Side-chain changes in a minibinder against a bacterial AIG2-like protein

Our target is a bacterial gamma-glutamylcyclotransferase AIG2-like domain-containing protein: MILYFAYGSNMSAVRMKQRLDWEAPRQSASLENYQLVFNQAGFNDPHWSPANIMPSRGGLVEGIVYEVEEKDLQILDVHEKYYQRFEVDILVSNGTSVKAITYLSQNAREEKSPTREYLNFLLEAKELLSPEYFEGLNRITVFSEDLLKQKGPSGKG

And here is the starting design, an 87-residue minibinder: MSEIFDSPEAEAAAREEFEKIFAAQKNFLGPVDISEEEAYRQFAALYKENGGEAPDIWLYVDKETGKAKFVKLEELGALFAEEKAKQ

Computed backbone of the complex, before any changes:
Amino acid sequence: MILYFAYGSNMSAVRMKQRLDWEAPRQSASLENYQLVFNQAGFNDPHWSPANIMPSRGGLVEGIVYEVEEKDLQILDVHEKYYQRFEVDILVSNGTSVKAITYLSQNAREEKSPTREYLNFLLEAKELLSPEYFEGLNRITVFSEDLLKQKGPSGKG
Amino acid sequence: MSEIFDSPEAEAAAREEFEKIFAAQKNFLGPVDISEEEAYRQFAALYKENGGEAPDIWLYVDKETGKAKFVKLEELGALFAEEKAKQ
Repeated sequence: MILYFAYGSNMSAVRMKQRLDWEAPRQSASLENYQLVFNQAGFNDPHWSPANIMPSRGGLVEGIVYEVEEKDLQILDVHEKYYQRFEVDILVSNGTSVKAITYLSQNAREEKSPTREYLNFLLEAKELLSPEYFEGLNRITVFSEDLLKQKGPSGKG
Repeated sequence: MSEIFDSPEAEAAAREEFEKIFAAQKNFLGPVDISEEEAYRQFAALYKENGGEAPDIWLYVDKETGKAKFVKLEELGALFAEEKAKQ
């Protein structure tokens, strides 16, 4: 059994179940001394960015920890091809510090807003997030979907 | 050059990765107090230790002095914990 910390679109239980073909047990968790950023580059749609995290003294990222197997991480590796696996220390809902695997990219350079659709995956976890963190997510500037409709299909996640 | 790496090709790969990572880290952190030559030397040593990979090489800025150095991400976590414990 391996702990996987999700801070981006995999915070959506529906999306995670679709990717793994099963419902992995999950709970709220947080990661100290990191901050949520939207600076991932190198995916197919240059107009917006998915989530990333970066070390940040005193920062806090809230997310979801899943109980998974190595085969599940191998599936996630495909979806996270521009990220790398890292071991981090997370705080689970009872305040205990445990080790978990997460995905981050240190080579990301350009910050771009997420789409509303992408941000909604994080917002789906509202009941597992602190009210303050949830409201912070709601204040994130999103990329205008009107420009996407003007030119055709949306980018992938 | 060759004192760290066995070949010009290995050195070129290390410099290419260094330039990407150093630029990205500076863009995130802002200006840092370390010369490019010293930063490269520190990066290259860790890059070689990793077997020619840089997935966990990160730039640390000392809270009290403002000076920067490259470390592994696991060491960075310990450094932040030590800073917090001094509070």

Let's look at the site. The target's strands offer Q35 and the nonpolar side chains of M54, P55 and F86, while its loops supply the polar N33, S56, R57 and Q106. The starting binder meets target M54 and P55 with F28, from its first helix, and W58, from its first strand. Its third helix brings F80 and E83 up to target R57. Both chains begin with a P55, so I'll say which I mean.

Every gain, loss or tie I describe is a computational estimate, as is every structure, and none is measured.

1. Following E83W, the binder is predicted to hold the target more weakly than the starting design does. E83, on the third helix, forms a salt bridge with target R57. Tryptophan takes away the negative charge and adds a bulky ring, and either could be the problem. The variant can't be placed reliably on the target, so I can't tell you what that ring touches.

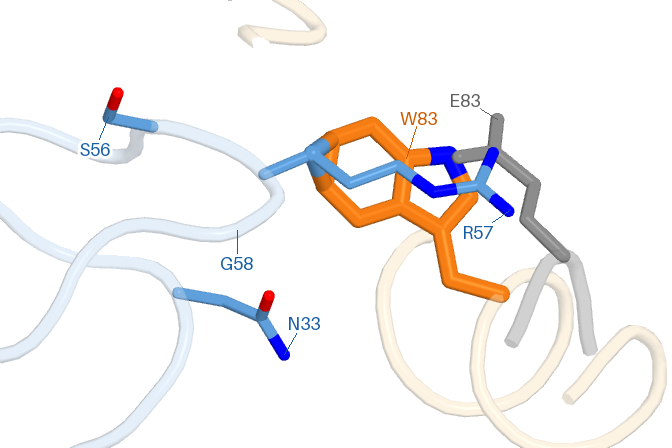
E83W beside target N33, S56 and R57, with the old side chain in gray, the new one in orange and target residues in blue. Throughout, dashed lines are the polar contacts of just the one model drawn; the text follows the consensus of the predictions, so the two can differ.

2. What is modeled in this case is F80I, and it appears to impair binding. F80, also on the third helix, lies against target N33 and R57. The isoleucine variant yields no trustworthy bound arrangement, so I can only infer that a shorter, branched side chain is a poor substitute for the broad face of the ring.

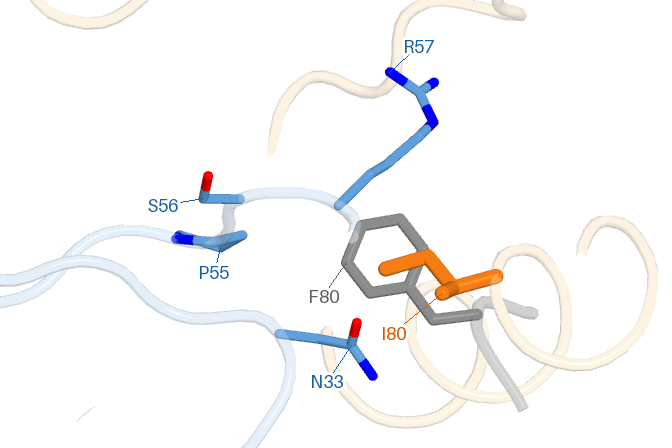
F80I with target N33, P55, S56 and R57.

3. Here's my read on G77M: probably a large gain in predicted affinity. Glycine at this third-helix position makes no lasting contact, whereas methionine reaches target N33 and Y34. It plausibly fills empty space, and it generally suits a helix better than glycine. Elsewhere, binder F28 trades target P55 for V37, binder F80 picks up target S56, and target F86 now meets binder W58 in place of D56. This becomes the best design so far, and we carry M77 forward.

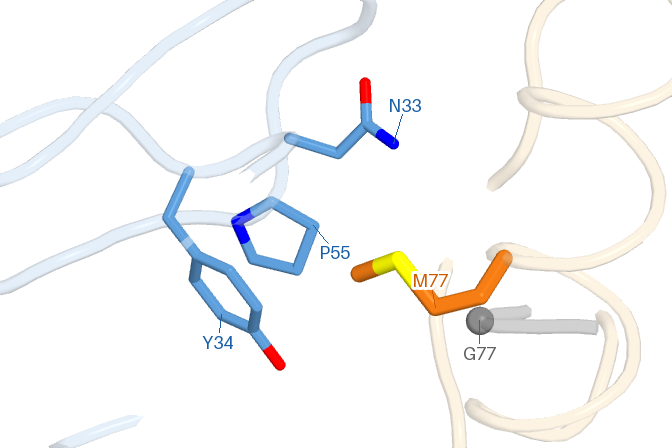
G77M with target N33, Y34 and P55.

4. With K63R, the binder is expected to bind about as strongly as the best design so far. The loop residue K63 rests against target R57, and arginine keeps that contact while putting its own positive charge close by. Exchanging one long, basic side chain for another seems to offer little here, so we keep the lysine.

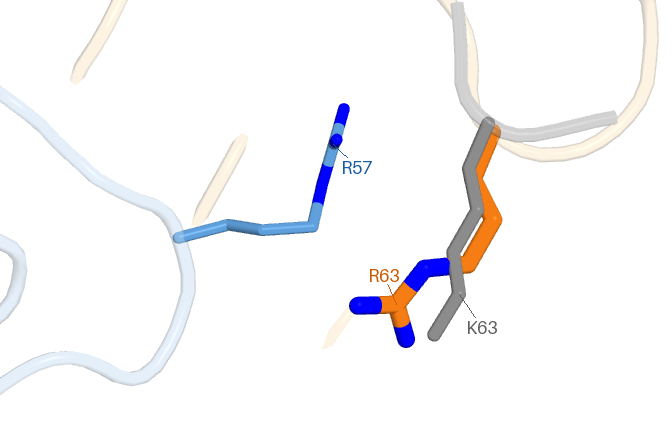
K63R next to target R57.

5. Here we model F28I+P55V, and the pair appears to weaken binding. On the first helix, F28 sits against target Q35, V37 and M54, but isoleucine only grazes Q35, V37 and N39. The binder's loop residue P55 lies on target F86, while valine just brushes target Q84 and Q106. Target Q106 also gains a backbone hydrogen bond from binder D56 and loses contact with binder I21. Packing loosens at both mutated positions, so either could be responsible.

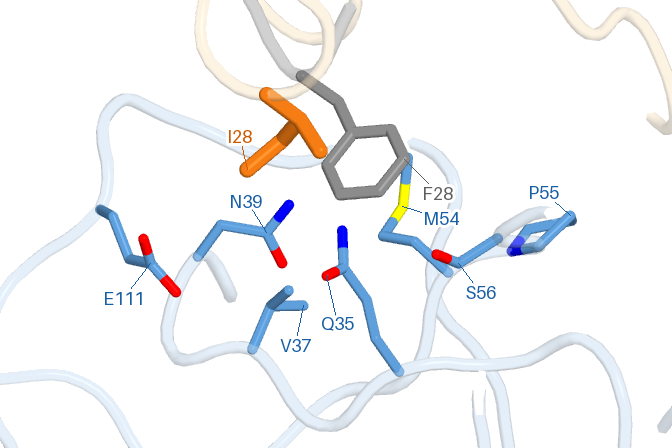
F28I among target residues including Q35, V37, N39 and M54.

6. My read on F28N+F80A is a probable large loss in computed affinity. Asparagine leaves the first helix's patch of target Q35, V37 and M54 and meets target Y82 instead. On the third helix, alanine keeps none of F80's contacts with target N33, P55, S56 and R57. The binder shifts, its V61 and K63 lose their contacts with target R57, and its M77 leaves target Y34. Removing both rings likely leaves too little surface to hold it in place.

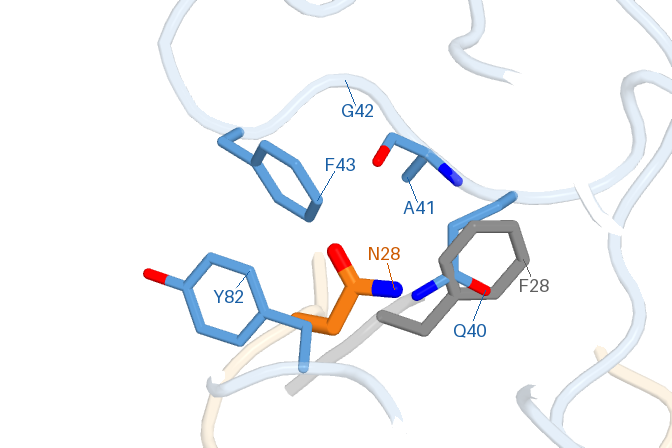
F28N, with the old binder laid onto the new pose, near target Q40, F43 and Y82.

7. Following L46F+F80I, the design is predicted to bind more weakly. Position 46, on the binder's second helix, has no consistent target contact as either residue. Isoleucine at 80 still reaches target N33 and R57 but gives up target P55 and S56. Binder M77 also loses target N33, although binder F28 gains target S56. The result agrees with F80I alone, but I can't exclude an effect of L46F on the binder's fold.

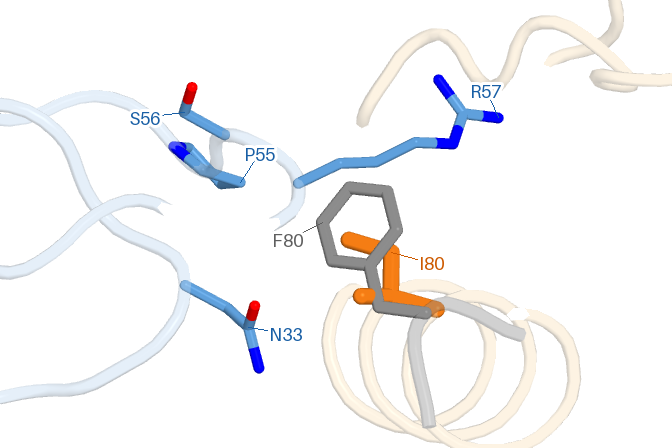
F80I, from L46F+F80I, with target N33, P55, S56 and R57.

8. What is modeled next is W58F, and it appears to impair binding severely. From the first strand, W58 spans target M54, P55, F86, L104 and Q106. With phenylalanine, the binder's placement is too uncertain to read new contacts. My inference is that being aromatic isn't enough, and that this broad, largely nonpolar patch needs the reach of tryptophan's double ring.

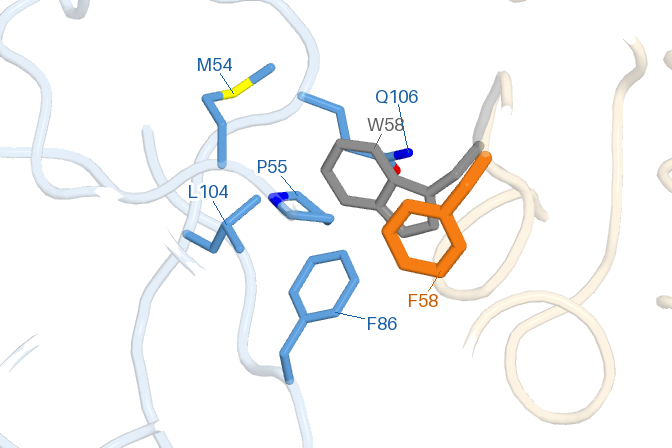
W58F, laid onto the earlier design's pose, with target M54, P55, F86, L104 and Q106.

9. Here's how I read F28L: probably a loss in predicted affinity. Leucine keeps the first helix in touch with target Q35 and M54, but no longer reaches V37. This mutation stands alone and preserves the hydrophobic character, so it suggests that the size and flat shape of phenylalanine matter too.

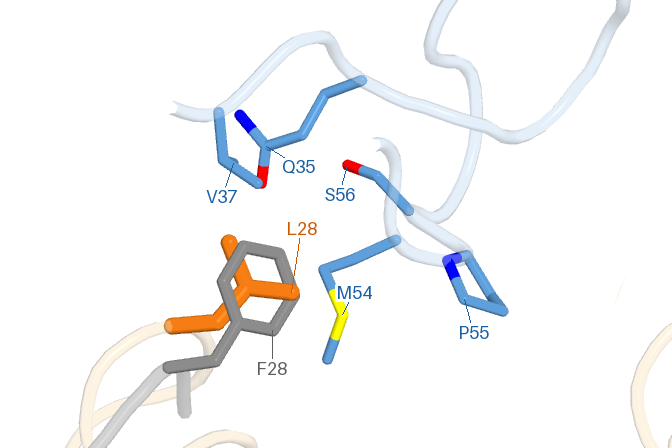
F28L with target Q35, V37, M54, P55 and S56.

10. After K20R+F28P, the binder is expected to bind far more weakly. Both positions lie on the first helix. Arginine keeps K20's contact with target N107 and adds hydrogen bonds to that residue and to the backbone of target Q106. Proline, however, loses F28's hold on target Q35, V37 and M54, and the binder shifts. Proline can also distort a helix. I suspect these costs outweigh the new bonds, though neither mutation is tested alone.

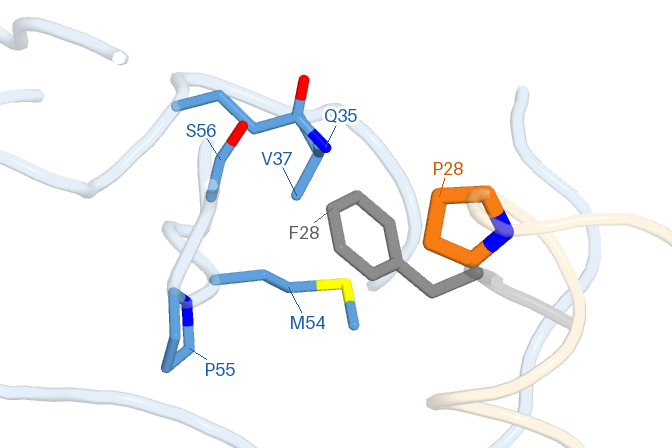
F28P with target Q35, V37, M54, P55 and S56.

11. This time we model D56Y+K63A, and it appears to leave binding essentially unaffected. Both are loop positions. D56 only skims target F86 and Q106, whereas tyrosine settles against F86. Meanwhile, trimming K63 to alanine leaves just a glancing contact with target R57. A gain and a loss may cancel, or neither may matter much. We don't keep this variant.

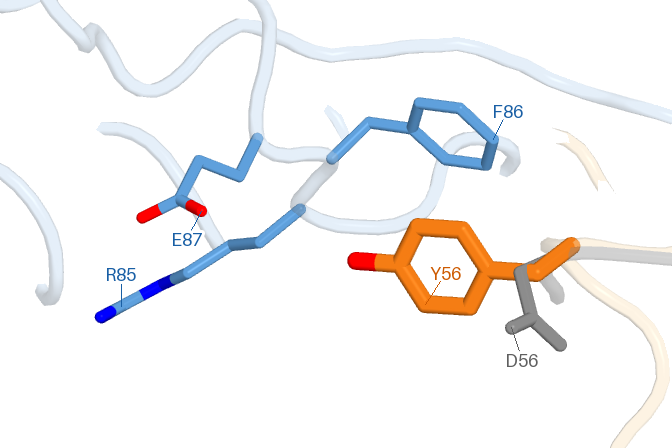
D56Y beside target R85, F86 and E87.

12. My read on P55K+K63A: probably a gain in modeled affinity. Lysine at binder loop position 55 keeps the proline's contact with target F86 and adds a hydrogen bond to the backbone of target R85. Alanine at 63 still rests on target R57, without bringing a positive charge near it. Binder F28 also gains target S56, and binder D56 makes a backbone hydrogen bond to target Q106. The added bonds are a plausible explanation, but neither mutation is isolated, so the credit goes to the pair. Both join M77 in the best design so far.

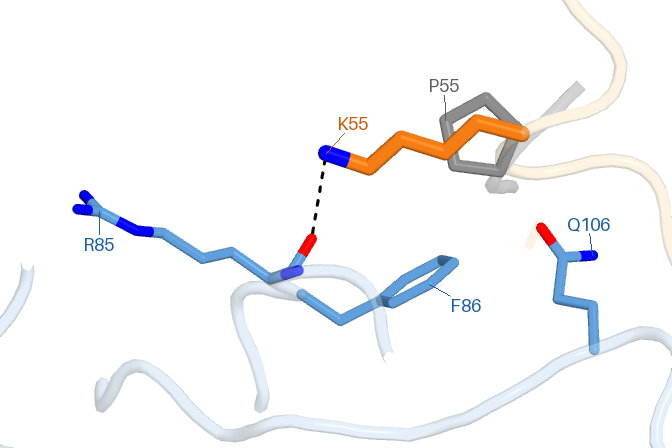
Binder mutation P55K with target R85, F86 and Q106.

13. Following E83N, this binder is predicted to bind more weakly. E83 both leans on target R57 and forms a salt bridge with it. The shorter, neutral asparagine touches target E110 instead, with the binder sitting in a different arrangement. Taken with E83W, this suggests that the charge pair helps position the third helix.

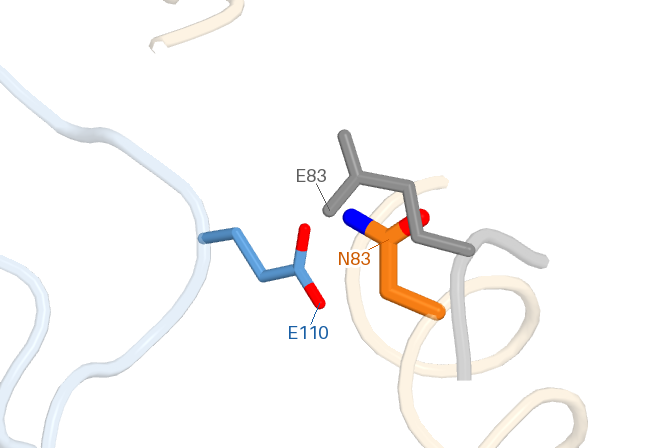
E83N, with the old binder laid onto the new pose, beside target E110.

14. What is modeled here is A63P, and it appears to leave binding about where it was. Alanine and proline both lie against target R57. This loop position seems to accept the more rigid residue without profiting from it, and we stay with alanine.

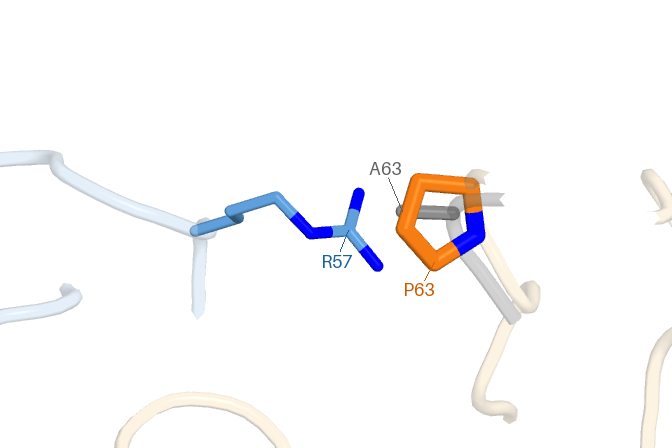
A63P next to target R57.

15. Here's my read on I57W: probably a large drop in predicted affinity. This binder loop residue makes a backbone hydrogen bond to target Q106, and the bond survives the mutation. But the binder shifts: its F28 loses target S56, its K55 loses the bond to target R85, and its W58 comes off target F86. The likely reading is that making room for the bulky ring disturbs contacts elsewhere.

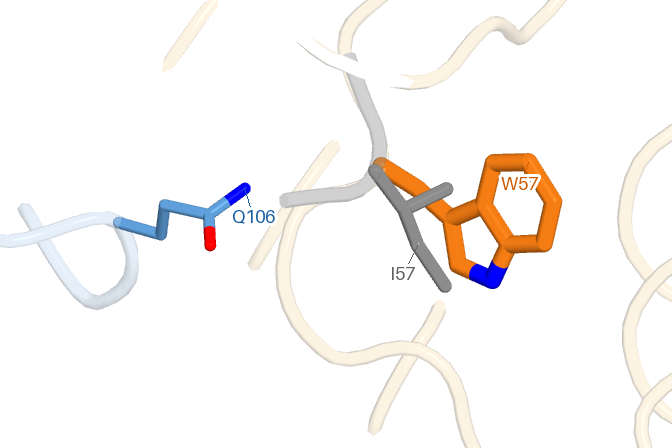
I57W beside target Q106.

16. With W58Q+F80H, the binder is expected to bind much more weakly. We replace both the strand residue that covers target M54, P55, F86, L104 and Q106 and the helix residue that covers target N33, P55, S56 and R57. No dependable complex emerges, so the new contacts are unknown. Both replacements are smaller and more polar, which probably suits these surfaces poorly, but I can't separate their effects.

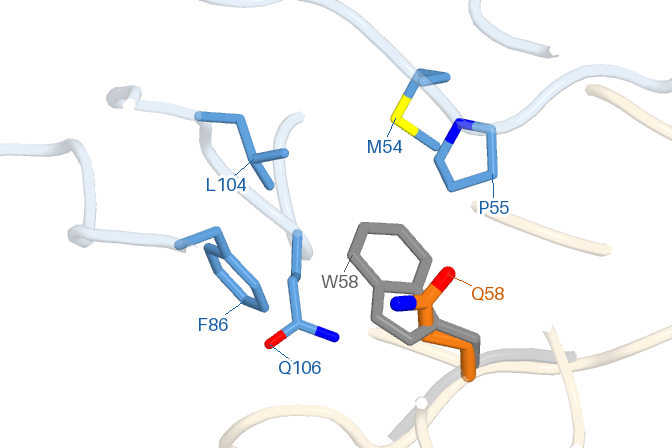
W58Q, laid onto the earlier design's pose, with target M54, P55, F86, L104 and Q106.

The best design overall is therefore variant 12, which carries P55K+K63A+G77M and is predicted to bind far better than the start, with a confidently modeled interface.

Here is its sequence: MSEIFDSPEAEAAAREEFEKIFAAQKNFLGPVDISEEEAYRQFAALYKENGGEAKDIWLYVDAETGKAKFVKLEELMALFAEEKAKQ

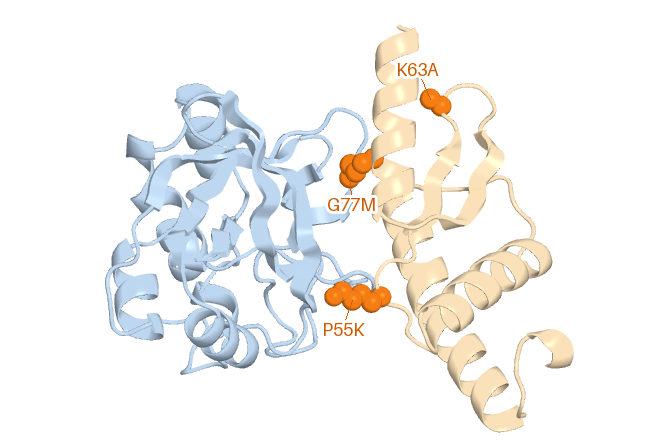
The whole final complex, with the target in pale blue, the binder in pale orange and the side chains that differ from the start as orange spheres.

So what does this target want from a binder? The predictions favor large aromatic side chains at the heart of the interface: tryptophan at 58 across target M54, P55, F86, L104 and Q106, phenylalanine at 28 on target Q35, V37 and M54, and phenylalanine at 80 against target N33, P55, S56 and R57. They also strongly favor methionine over glycine at 77, where it reaches target N33 and Y34.

Around that packing, they favor an acidic residue at binder 83 to pair with target R57, and lysine at 55 together with alanine at 63, although 63 itself seems tolerant. The preferred arrangement also has backbone hydrogen bonds from binder D56 and I57 to target Q106, and from binder V61 to target R57.

What the predictions tell us to avoid is shrinking the aromatic residues or making them polar, removing the charge at binder 83, crowding binder 57 with a large ring and, probably, putting proline into the helix at 28.